How can one antibody grip a surface where hydrophobic side chains lie among lysines, glutamates and polar amides? It must cover the nonpolar groups while finding partners for the polar ones it takes from water. A site on MG376, an uncharacterized protein of Mycoplasma genitalium, poses this problem. All structures and binding changes here come from a prediction model, and none is measured.

The target sequence is: MLNCVFLEGEIESTKWSHKKTGFLVTIKQKRLFGERSFTDFFVFYANGQLAFELEAYTQKFKTISIEGILRTYLEKRSGIWKTTIEVVKIMKPNSKVMIDYQES

The starting antibody Fv is: VH: EVQLVQSGAEVKKPGASVKVSCKASGYTFTSGSTHWVRQAPGQGLEWIGGIIPLVDVAKYRQKFQGRVTMTADTSTSTVYMELSSLRSEDTAVYYCARLIYYYTPTGTYRSRLVWGQGTLVTVSS VL: DVQVTQSPSSLSASVGDRVTITCRSSQSITDDDGKASLSWYLHKPGKAPQLLIYEGSYRASGVPDRFSGSGSGTDFTLTISSLQPEDFATYYCMQYYGYPWTFGQGTKVEIK

Folding the sequences together gives this model.
């Protein structure tokens, strides 16, 4: 089944999960519409050995690119399914790659 | 598929240093860690240390701290291990191994090691 | 440091025999998701270690069905259901739960 996410952005914040088994990263992306700007915030995480690699990366670099997958969990308090992003691969951003916005 | 190719065998005298290379097959630099393991004659496998090439951060087993240095050259996809102040007990086959992450067809995230072919280092007077 | 101890250190067996090797860690190496940070390797002189089992129980690609891994927490087992001529080798468990990574002392499987 197809399930893949590619994200790139500026690292906004990081934290370890309560159990210290997962490392969470929030990135931001700016979008421009004329003179207005909008900022999206995306959260992704890694577990195990990759969590330590992710932490080490965020301590050295300000921007990050990741390949990940969508995961869901049931939030017990609300009874609502939530979506998260689990990291599979960490990459340095290609500084010459732009996300092209094309009009249909 | 990742393949690791190590540099050739070396013969060294006590007190010298050796630098062994480990080149990954042709892929762009991504997450993962490279580890070095050795086997001395008649002994088991021993982890020496590991490096995260993407960020150039290394950790070493305590007994090698101060004698080993691991470095990465991302432009050539190559990791190096240098062991200094060699002694006869450092005679061993040295392996590099890369921890890779992958996603199974059933949707499960996994990690495993891929190994290089080994490099014999002989330390003799 | 997390230590792993294999048993036995050696054994003699014939083709077709069932072989069982155990590995015990000094502390639990199973994470909160239930994944064990333990792998099993086959090693022959002059060749790189061959991964057989990862995460305690998952068979690596191309590894025959006769190899299986089981266990959790601190106690792990590699089983070879019907020993073949190519299976005479030294077997290692390895924990990768935390640094330093450690190997068991090895189990040599020899022709009886």
């Amino acid at each position: 089944m197809l399930n893949c996410v590619f994200l790139e952005g500026e690292i906004e914040s990081t934290k370890w999960s309560h159990k210290k088994t997962g490392f969470l990263v929030t990135i931001k992306q700016k979008r421009l519409f004329g003179e207005r700007s909008f900022t999206d915030f995306f959260v992704f995480y890694a577990n195990g050995q990759l969590a330590f690699e992710l932490e080490a990366y965020t301590q050295k670099f300000k921007t990050i690119s990741i390949e990940g997958i969508l995961r869901t969990y049931l939030e017990k308090r609300s009874g609502i399914w939530k979506t998260t992003i689990e990291v599979v691969k960490i990459m340095k951003p290609n500084s010459k790659v732009m996300i092209d916005y094309q009009e249909s | 598929e990742v393949q690791l190719v190590q540099s050739g065998a070396e013969v060294k005298k006590p007190g010298a240093s050796v630098k062994v290379s480990c080149k990954a097959s042709g892929y762009t630099f991504t997450s993962g860690s490279t580890h070095w393991v050795r086997q001395a004659p008649g002994q088991g496998l021993e982890w020496i240390g590991g490096i995260i090439p993407l960020v150039d951060v290394a950790k070493y087993r305590q007994k090698f701290q101060g004698r080993v240095t691991m470095t990465a050259d991302t432009s050539t996809s190559t990791v190096y291990m240098e062991l200094s102040s060699l002694r006869s007990e450092d005679t061993a086959v040295y392996y590099c191994a890369r921890l890779i992450y992958y996603y199974t067809p059933t949707g499960t995230y996994r990690s495993r090691l891929v190994w290089g072919q080994g490099t014999l280092v002989t330390v003799s007077s | 440091d997390v230590q792993v101890t294999q048993s036995p250190s050696s054994l003699s067996a014939s083709v077709g025999d069932r072989v069982t090797i155990t590995c015990r860690s000094s502390q639990s190496i199973t994470d909160d998701d239930g994944k064990a940070s333990l792998s099993w390797y086959l090693h022959k002189p002059g060749k790189a270690p061959q991964l057989l089992i990862y995460e305690g129980s998952y068979r690596a690609s191309g590894v025959p069905d006769r190899f299986s891994g089981s266990g959790s927490g601190t106690d792990f087992t590699l089983t070879i259901s019907s020993l073949q001529p190519e299976d005479f080798a030294t077997y290692y468990c390895m924990q990768y739960y935390g640094y330093p990574w450690t190997f068991g002392q090895g189990t040599k499987v020899e022709i009886k």

Numbering is sequential along each chain. Antibody residues carry HC (heavy chain) or LC (light chain); unlabelled residues belong to the target. Initially, HC S31 hydrogen-bonds to strand residue I90, HC L54 and V55 cover helix residue Y57, and both chains meet at Q49.

Our model estimates that HC T30M/S31Y/Y101W with LC D32Y greatly diminishes binding. HC Y101 originally hydrogen-bonds to E53 and the L50 backbone, and tryptophan lacks its hydroxyl. That may matter, but the new pose is too uncertain to tell.

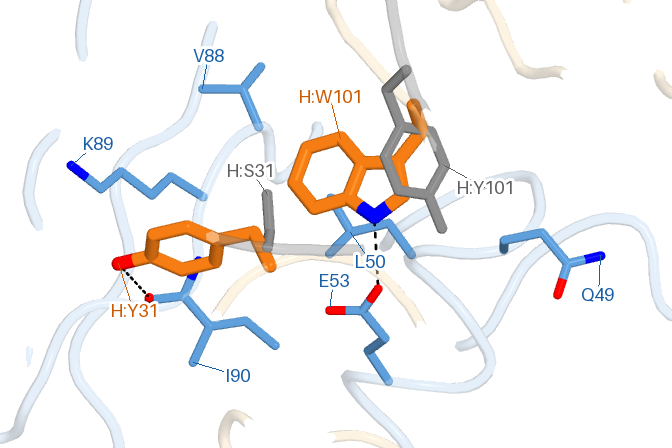
HC Y101W/S31Y near target L50, E53 and I90, with the old binder overlaid on the new pose, old side chains gray, new ones orange and target residues blue. Only one of the repeated predictions is pictured each time, with dashes for its possible hydrogen bonds; the description keeps to bonds found in a majority of the models.

The model predicts that HC S31L/S33R/I52T severely weakens the interface. Two serines grow larger, and HC I52, which rests against E53, loses hydrophobic surface. Crowding is plausible, though no dependable pose confirms it.

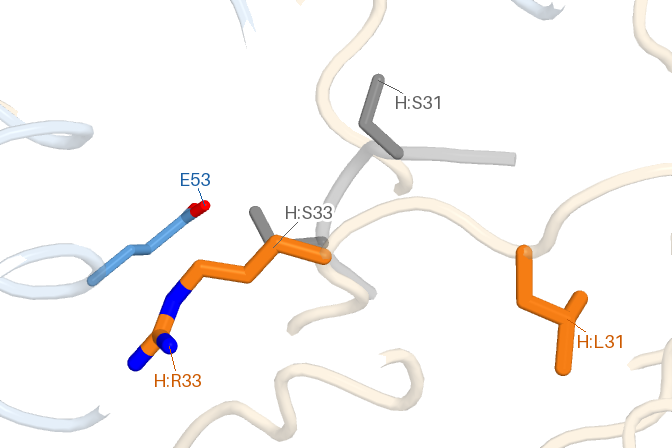
HC S31L/S33R near target E53, with the old binder overlaid on the new pose.

The short prediction for HC S31M/G32H/I52Y/V55I: likely far worse binding. Every change adds bulk where the starting loops already touch I90, E53 or Y57. The model cannot place this design reliably.

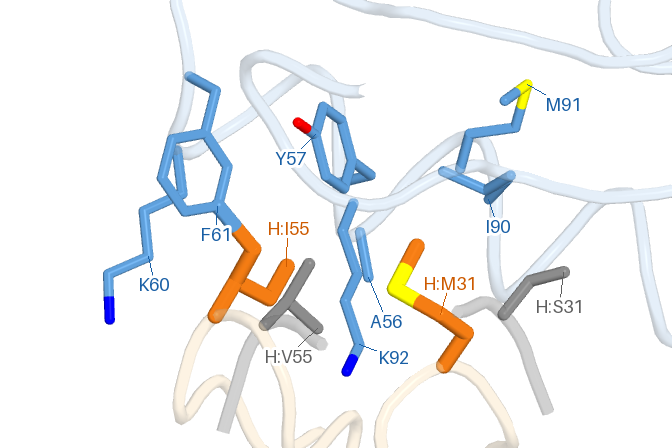
HC V55I/S31M near target Y57, F61 and I90.

We estimate that HC S31I/L54F/D56N with LC Y99T sharply reduces binding. Originally HC L54 fits against Y57, I90 and K92, and LC Y99 hydrogen-bonds to Q49. Threonine may be too short for that bond, but the new contacts are unresolved.

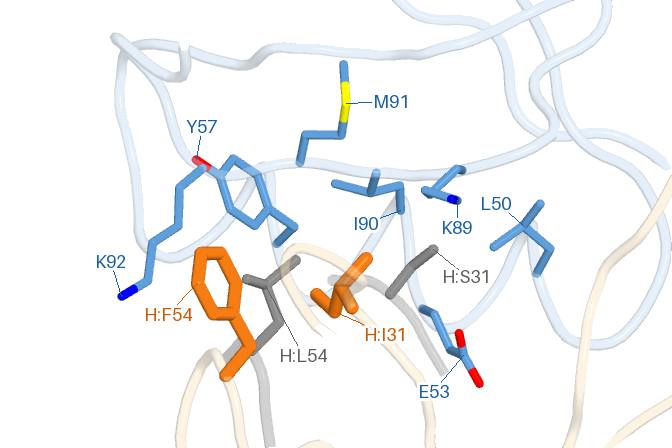
HC L54F/S31I near target Y57, I90 and K92.

According to the model, HC G32H/L54V/G107Y weakens the interface. Both glycines originally bond through their backbones, HC G32 to E53 and HC G107 to R71, while valine shortens a hydrophobic contact. With the pose uncertain, these effects cannot be separated.

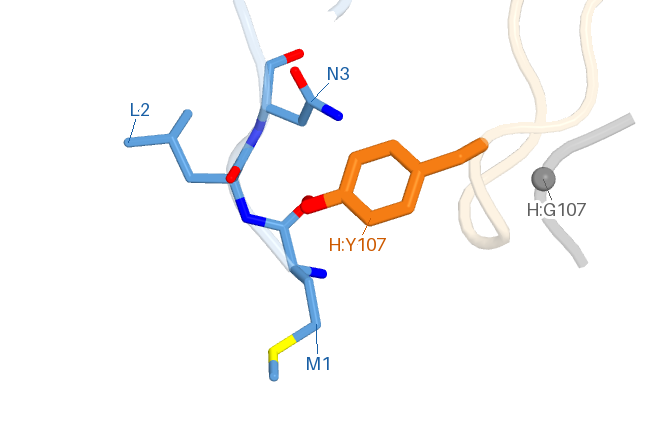
HC G107Y near target M1, L2 and N3.

For HC S31L/G32N/Y103V with LC Y96R, the forecast is much worse binding. The replaced residues contact I90, E53, I69 and Q49 respectively, so the changes span the site. No trustworthy pose emerges.

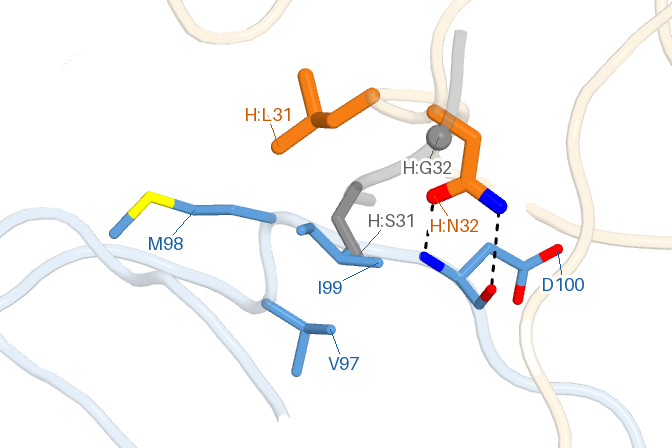
HC S31L/G32N near target V97 to D100, with the old binder overlaid on the new pose.

Our model estimates that HC T30L/G32Y/Y109Q with LC Y97H greatly lowers binding. HC Y109 lies against L50 and V88, a nonpolar patch that glutamine may suit poorly, although its placement is unreliable.

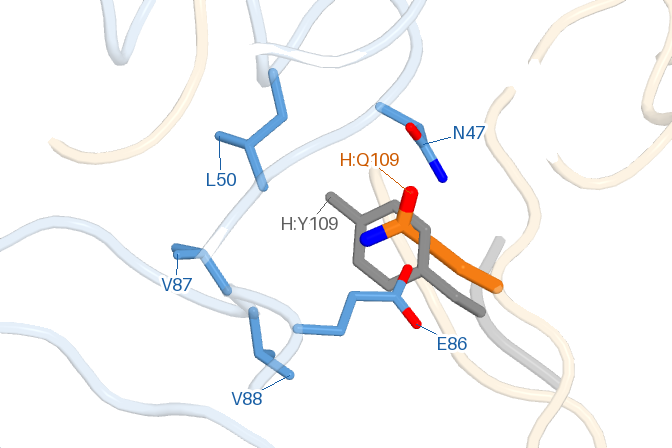
HC Y109Q near target L50 and V88.

The model says HC G32K with LC D32E weakens the predicted interface. LC D32, beside K19, keeps its charge, so replacing the glycine next to E53 seems the likelier cause. The pose is again unsettled.

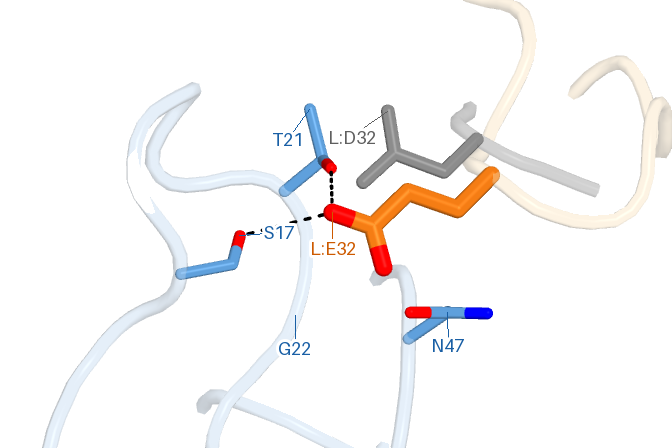
LC D32E near target S17, T21 and N47, with the old binder overlaid on the new pose.

The prediction for HC S31E/V57W/Y109M with LC D32Q: likely worse binding. These changes replace residues touching I90, L50, V88 and K19, and enlarge one with no steady contact. The uncertain geometry offers no explanation. The starting antibody remains the current lead.

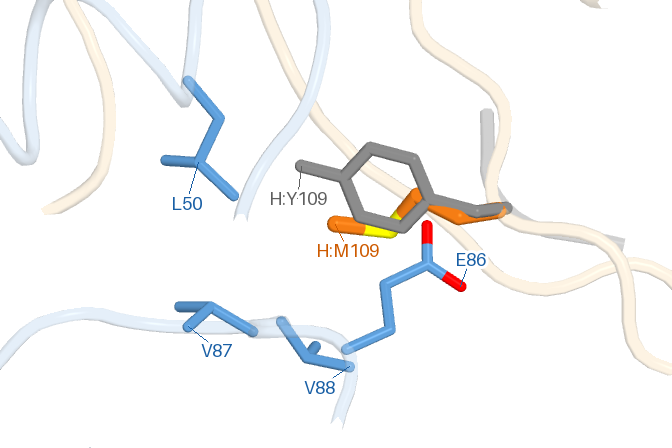
HC Y109M near target L50 and V88.

We estimate that HC S31D/Y103L/Y109L greatly boosts binding. HC D31 exchanges serine's hydrogen bonds to I90 for a salt bridge with K89. HC L103 keeps I69 and adds V88, while HC L109 keeps V88 and releases L50. Charge pairing and aliphatic packing on the strands may together outweigh the losses, which include the HC G32 bond to E53. This design becomes the current lead.

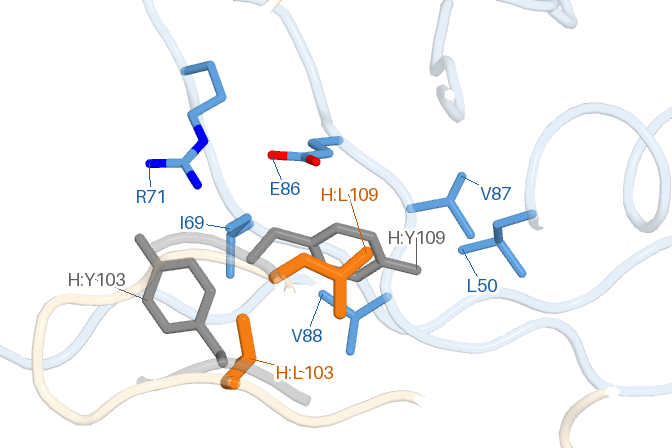
HC Y103L/Y109L near target L50, I69 and V88.

The model predicts that LC Y58N/W101L leaves the interface about as strong. LC position 58 makes no steady contact either way. Leucine largely withdraws from Q49, and LC Y99 loses its bond there, but HC S33 and H35 gain bonds to Q49, perhaps compensating. Neither change is kept.

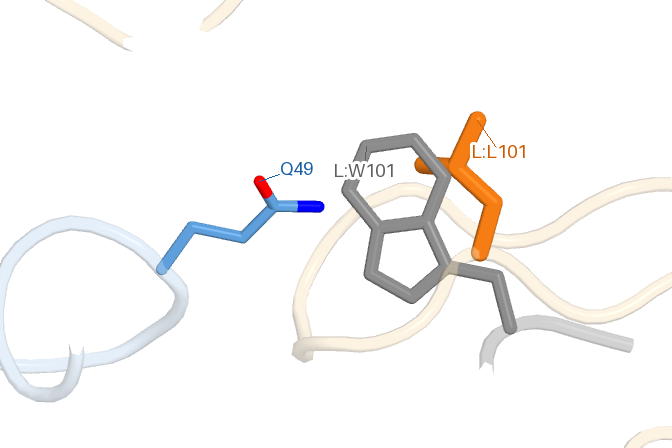
LC W101L near target Q49.

The short prediction for HC D31S with LC D31E: probably worse binding. Serine recovers the I90 hydrogen bonds but gives up the K89 salt bridge. LC E31 only grazes T21, and its neighbours lose bonds to T21 and N47, so either chain could be responsible.

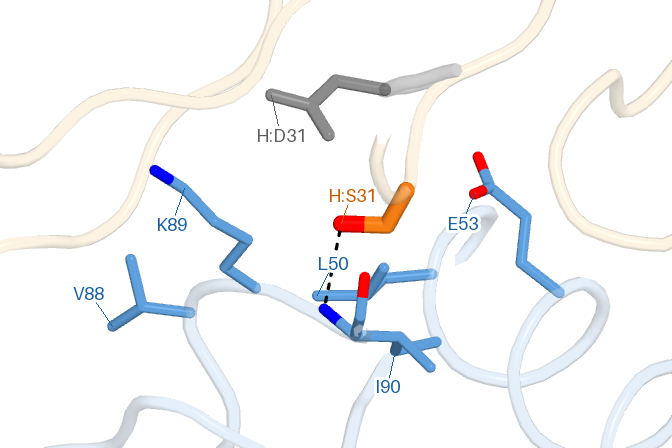
HC D31S near target K89 and I90.

Our model estimates that LC Y97L/G98Y improves binding. LC L97 retains the T21 contact and adds G48 and a backbone hydrogen bond to Q49. LC Y98 rests on T21, whereas glycine only brushed F52. Fuller coverage of these target loops may explain the gain, and both changes join the current lead.

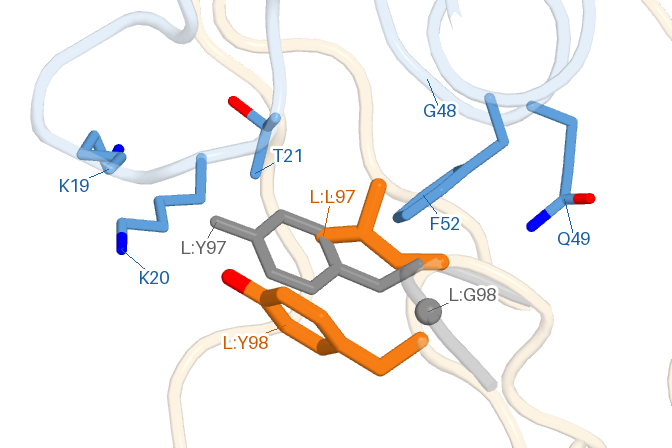
LC Y97L/G98Y near target T21, G48 and Q49.

The model predicts that HC D31W/L99T/Y101S with LC D32N severely weakens the interface. Tryptophan spreads across the site but cannot form the K89 salt bridge. HC T99 leaves Q49, HC S101 loses tyrosine's bonds to L50 and E53, and LC N32 trades bonds around T21 for one to N47. The new packing apparently cannot repay these losses.

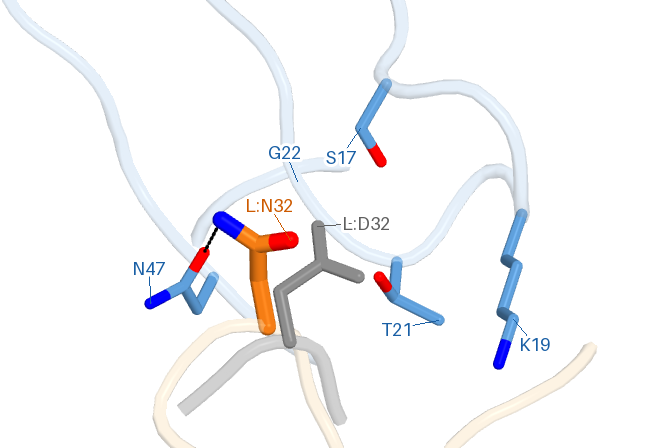
LC D32N near target S17, T21 and N47.

For HC D31Q/S33Y with LC L97T, the forecast is worse binding. Neutral glutamine bonds to Y57 and I90 instead of pairing with K89, and HC Y33 leans on E53. LC T97 loses leucine's packing and its Q49 bond. Either loss could account for the decline.

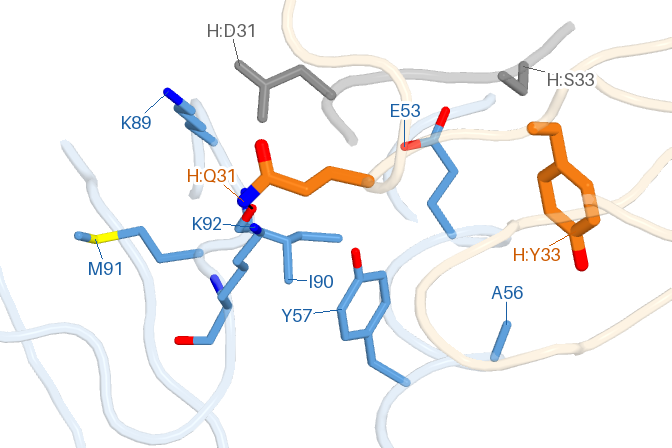
HC D31Q/S33Y near target E53, Y57, K89 and I90.

We estimate that HC G107Y with LC D31E leaves binding about the same. Tyrosine preserves the backbone bond to R71 and reaches M1, N3 and I69. LC E31 adds G48, but nearby bonds to K19 and N47 disappear, possibly cancelling the gains. The current lead stands.

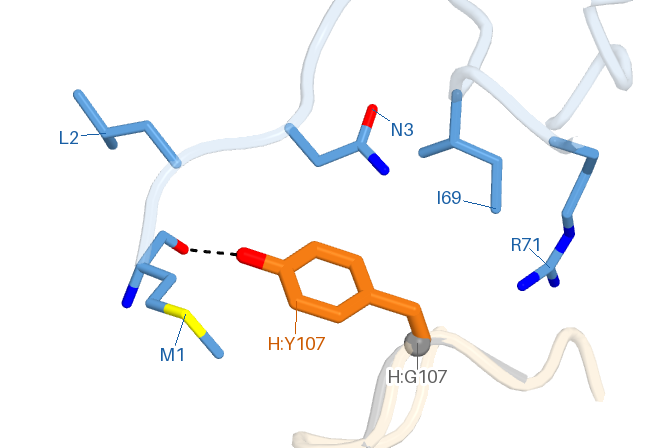
HC G107Y near target M1, N3, I69 and R71.

The model predicts that HC G107L with LC D31T/A60L/W101F strengthens the interface. HC L107 keeps the R71 bond and adds packing against N3. LC position 31 shifts from N47 to T21, LC F101 maintains aromatic contact with Q49, and LC L60 makes no steady contact. LC Y98 gains F52, although backbone bonds to K19 and Q49 are lost elsewhere. Added packing may be decisive, but no change is isolated. All four enter the current lead.

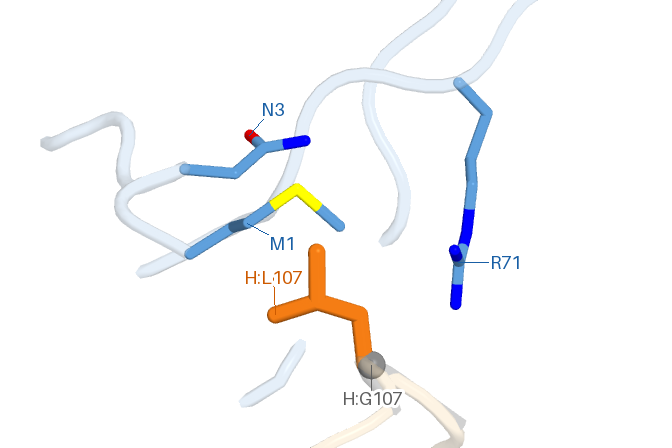
HC G107L near target M1, N3 and R71.

The prediction for LC T31Y/D33N/F101L: likely worse binding. Tyrosine adds N47 and G48 contacts, but LC L101 scarcely reaches Q49. Asparagine removes a negative charge near E86, yet loses the N47 bond, and the LC K35 salt bridge to E86 also disappears. These losses seem to outweigh any relief of repulsion.

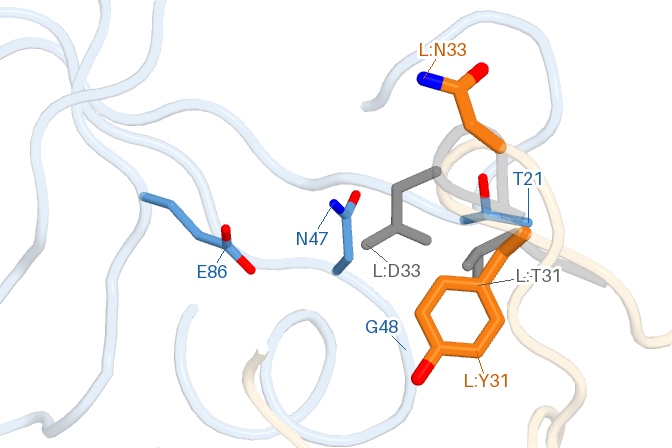
LC T31Y/D33N near target T21, N47 and E86.

Our model estimates that HC D31S/T108N/L113F with LC T31E slightly diminishes binding. Serine again trades K89 for I90, while HC positions 108 and 113 make little or no contact. LC E31 moves from T21 to N47 and G48, and LC K35 releases E86. The lost salt bridges may explain the small decline.

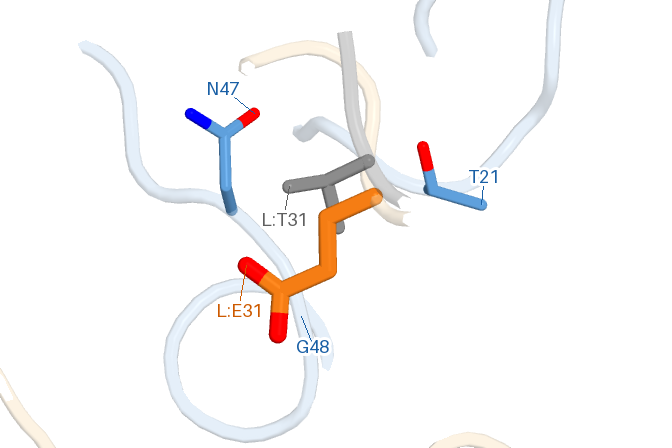
LC T31E near target T21, N47 and G48.

The best design overall therefore carries HC S31D/Y103L/G107L/Y109L and LC D31T/A60L/Y97L/G98Y/W101F. Its interface is confidently modelled, and its predicted binding is far better than at the start.

Its sequence is: VH: EVQLVQSGAEVKKPGASVKVSCKASGYTFTDGSTHWVRQAPGQGLEWIGGIIPLVDVAKYRQKFQGRVTMTADTSTSTVYMELSSLRSEDTAVYYCARLIYYLTPTLTLRSRLVWGQGTLVTVSS VL: DVQVTQSPSSLSASVGDRVTITCRSSQSITTDDGKASLSWYLHKPGKAPQLLIYEGSYRLSGVPDRFSGSGSGTDFTLTISSLQPEDFATYYCMQYLYYPFTFGQGTKVEIK

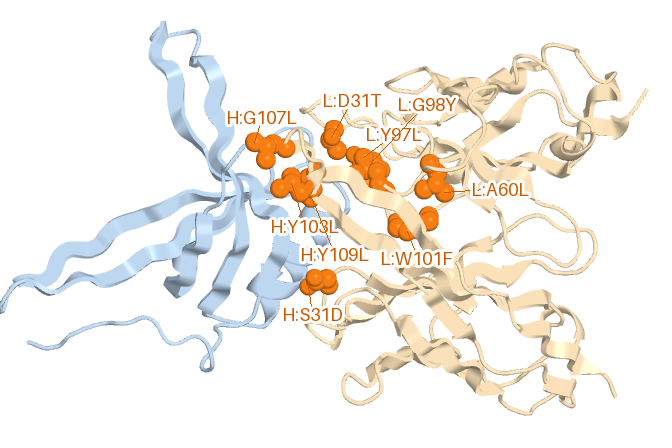
The final complex, with the target pale blue, the binder pale orange and side chains that differ from the start as orange spheres.

On the target's strands, the predictions favor aspartate at HC 31 to pair with K89, and leucines at HC 103 and 109 against I69 and V88, joined by HC L107 against N3. Along the helix, they favor keeping hydrophobic HC L54 and V55 over Y57, and HC Y101 bonded to L50 and E53. Around Q49, they favor LC L97 with aromatic residues at LC 98, 99 and 101, while LC D32, D33 and K35 supply polar partners for K19, N47 and E86.

The predictions argue against enlarging HC G32, placing bulky neutral residues at HC 31, or trading salt bridges and hydrogen bonds for bulk alone. Because every design combines changes, each of these single-position preferences remains an inference.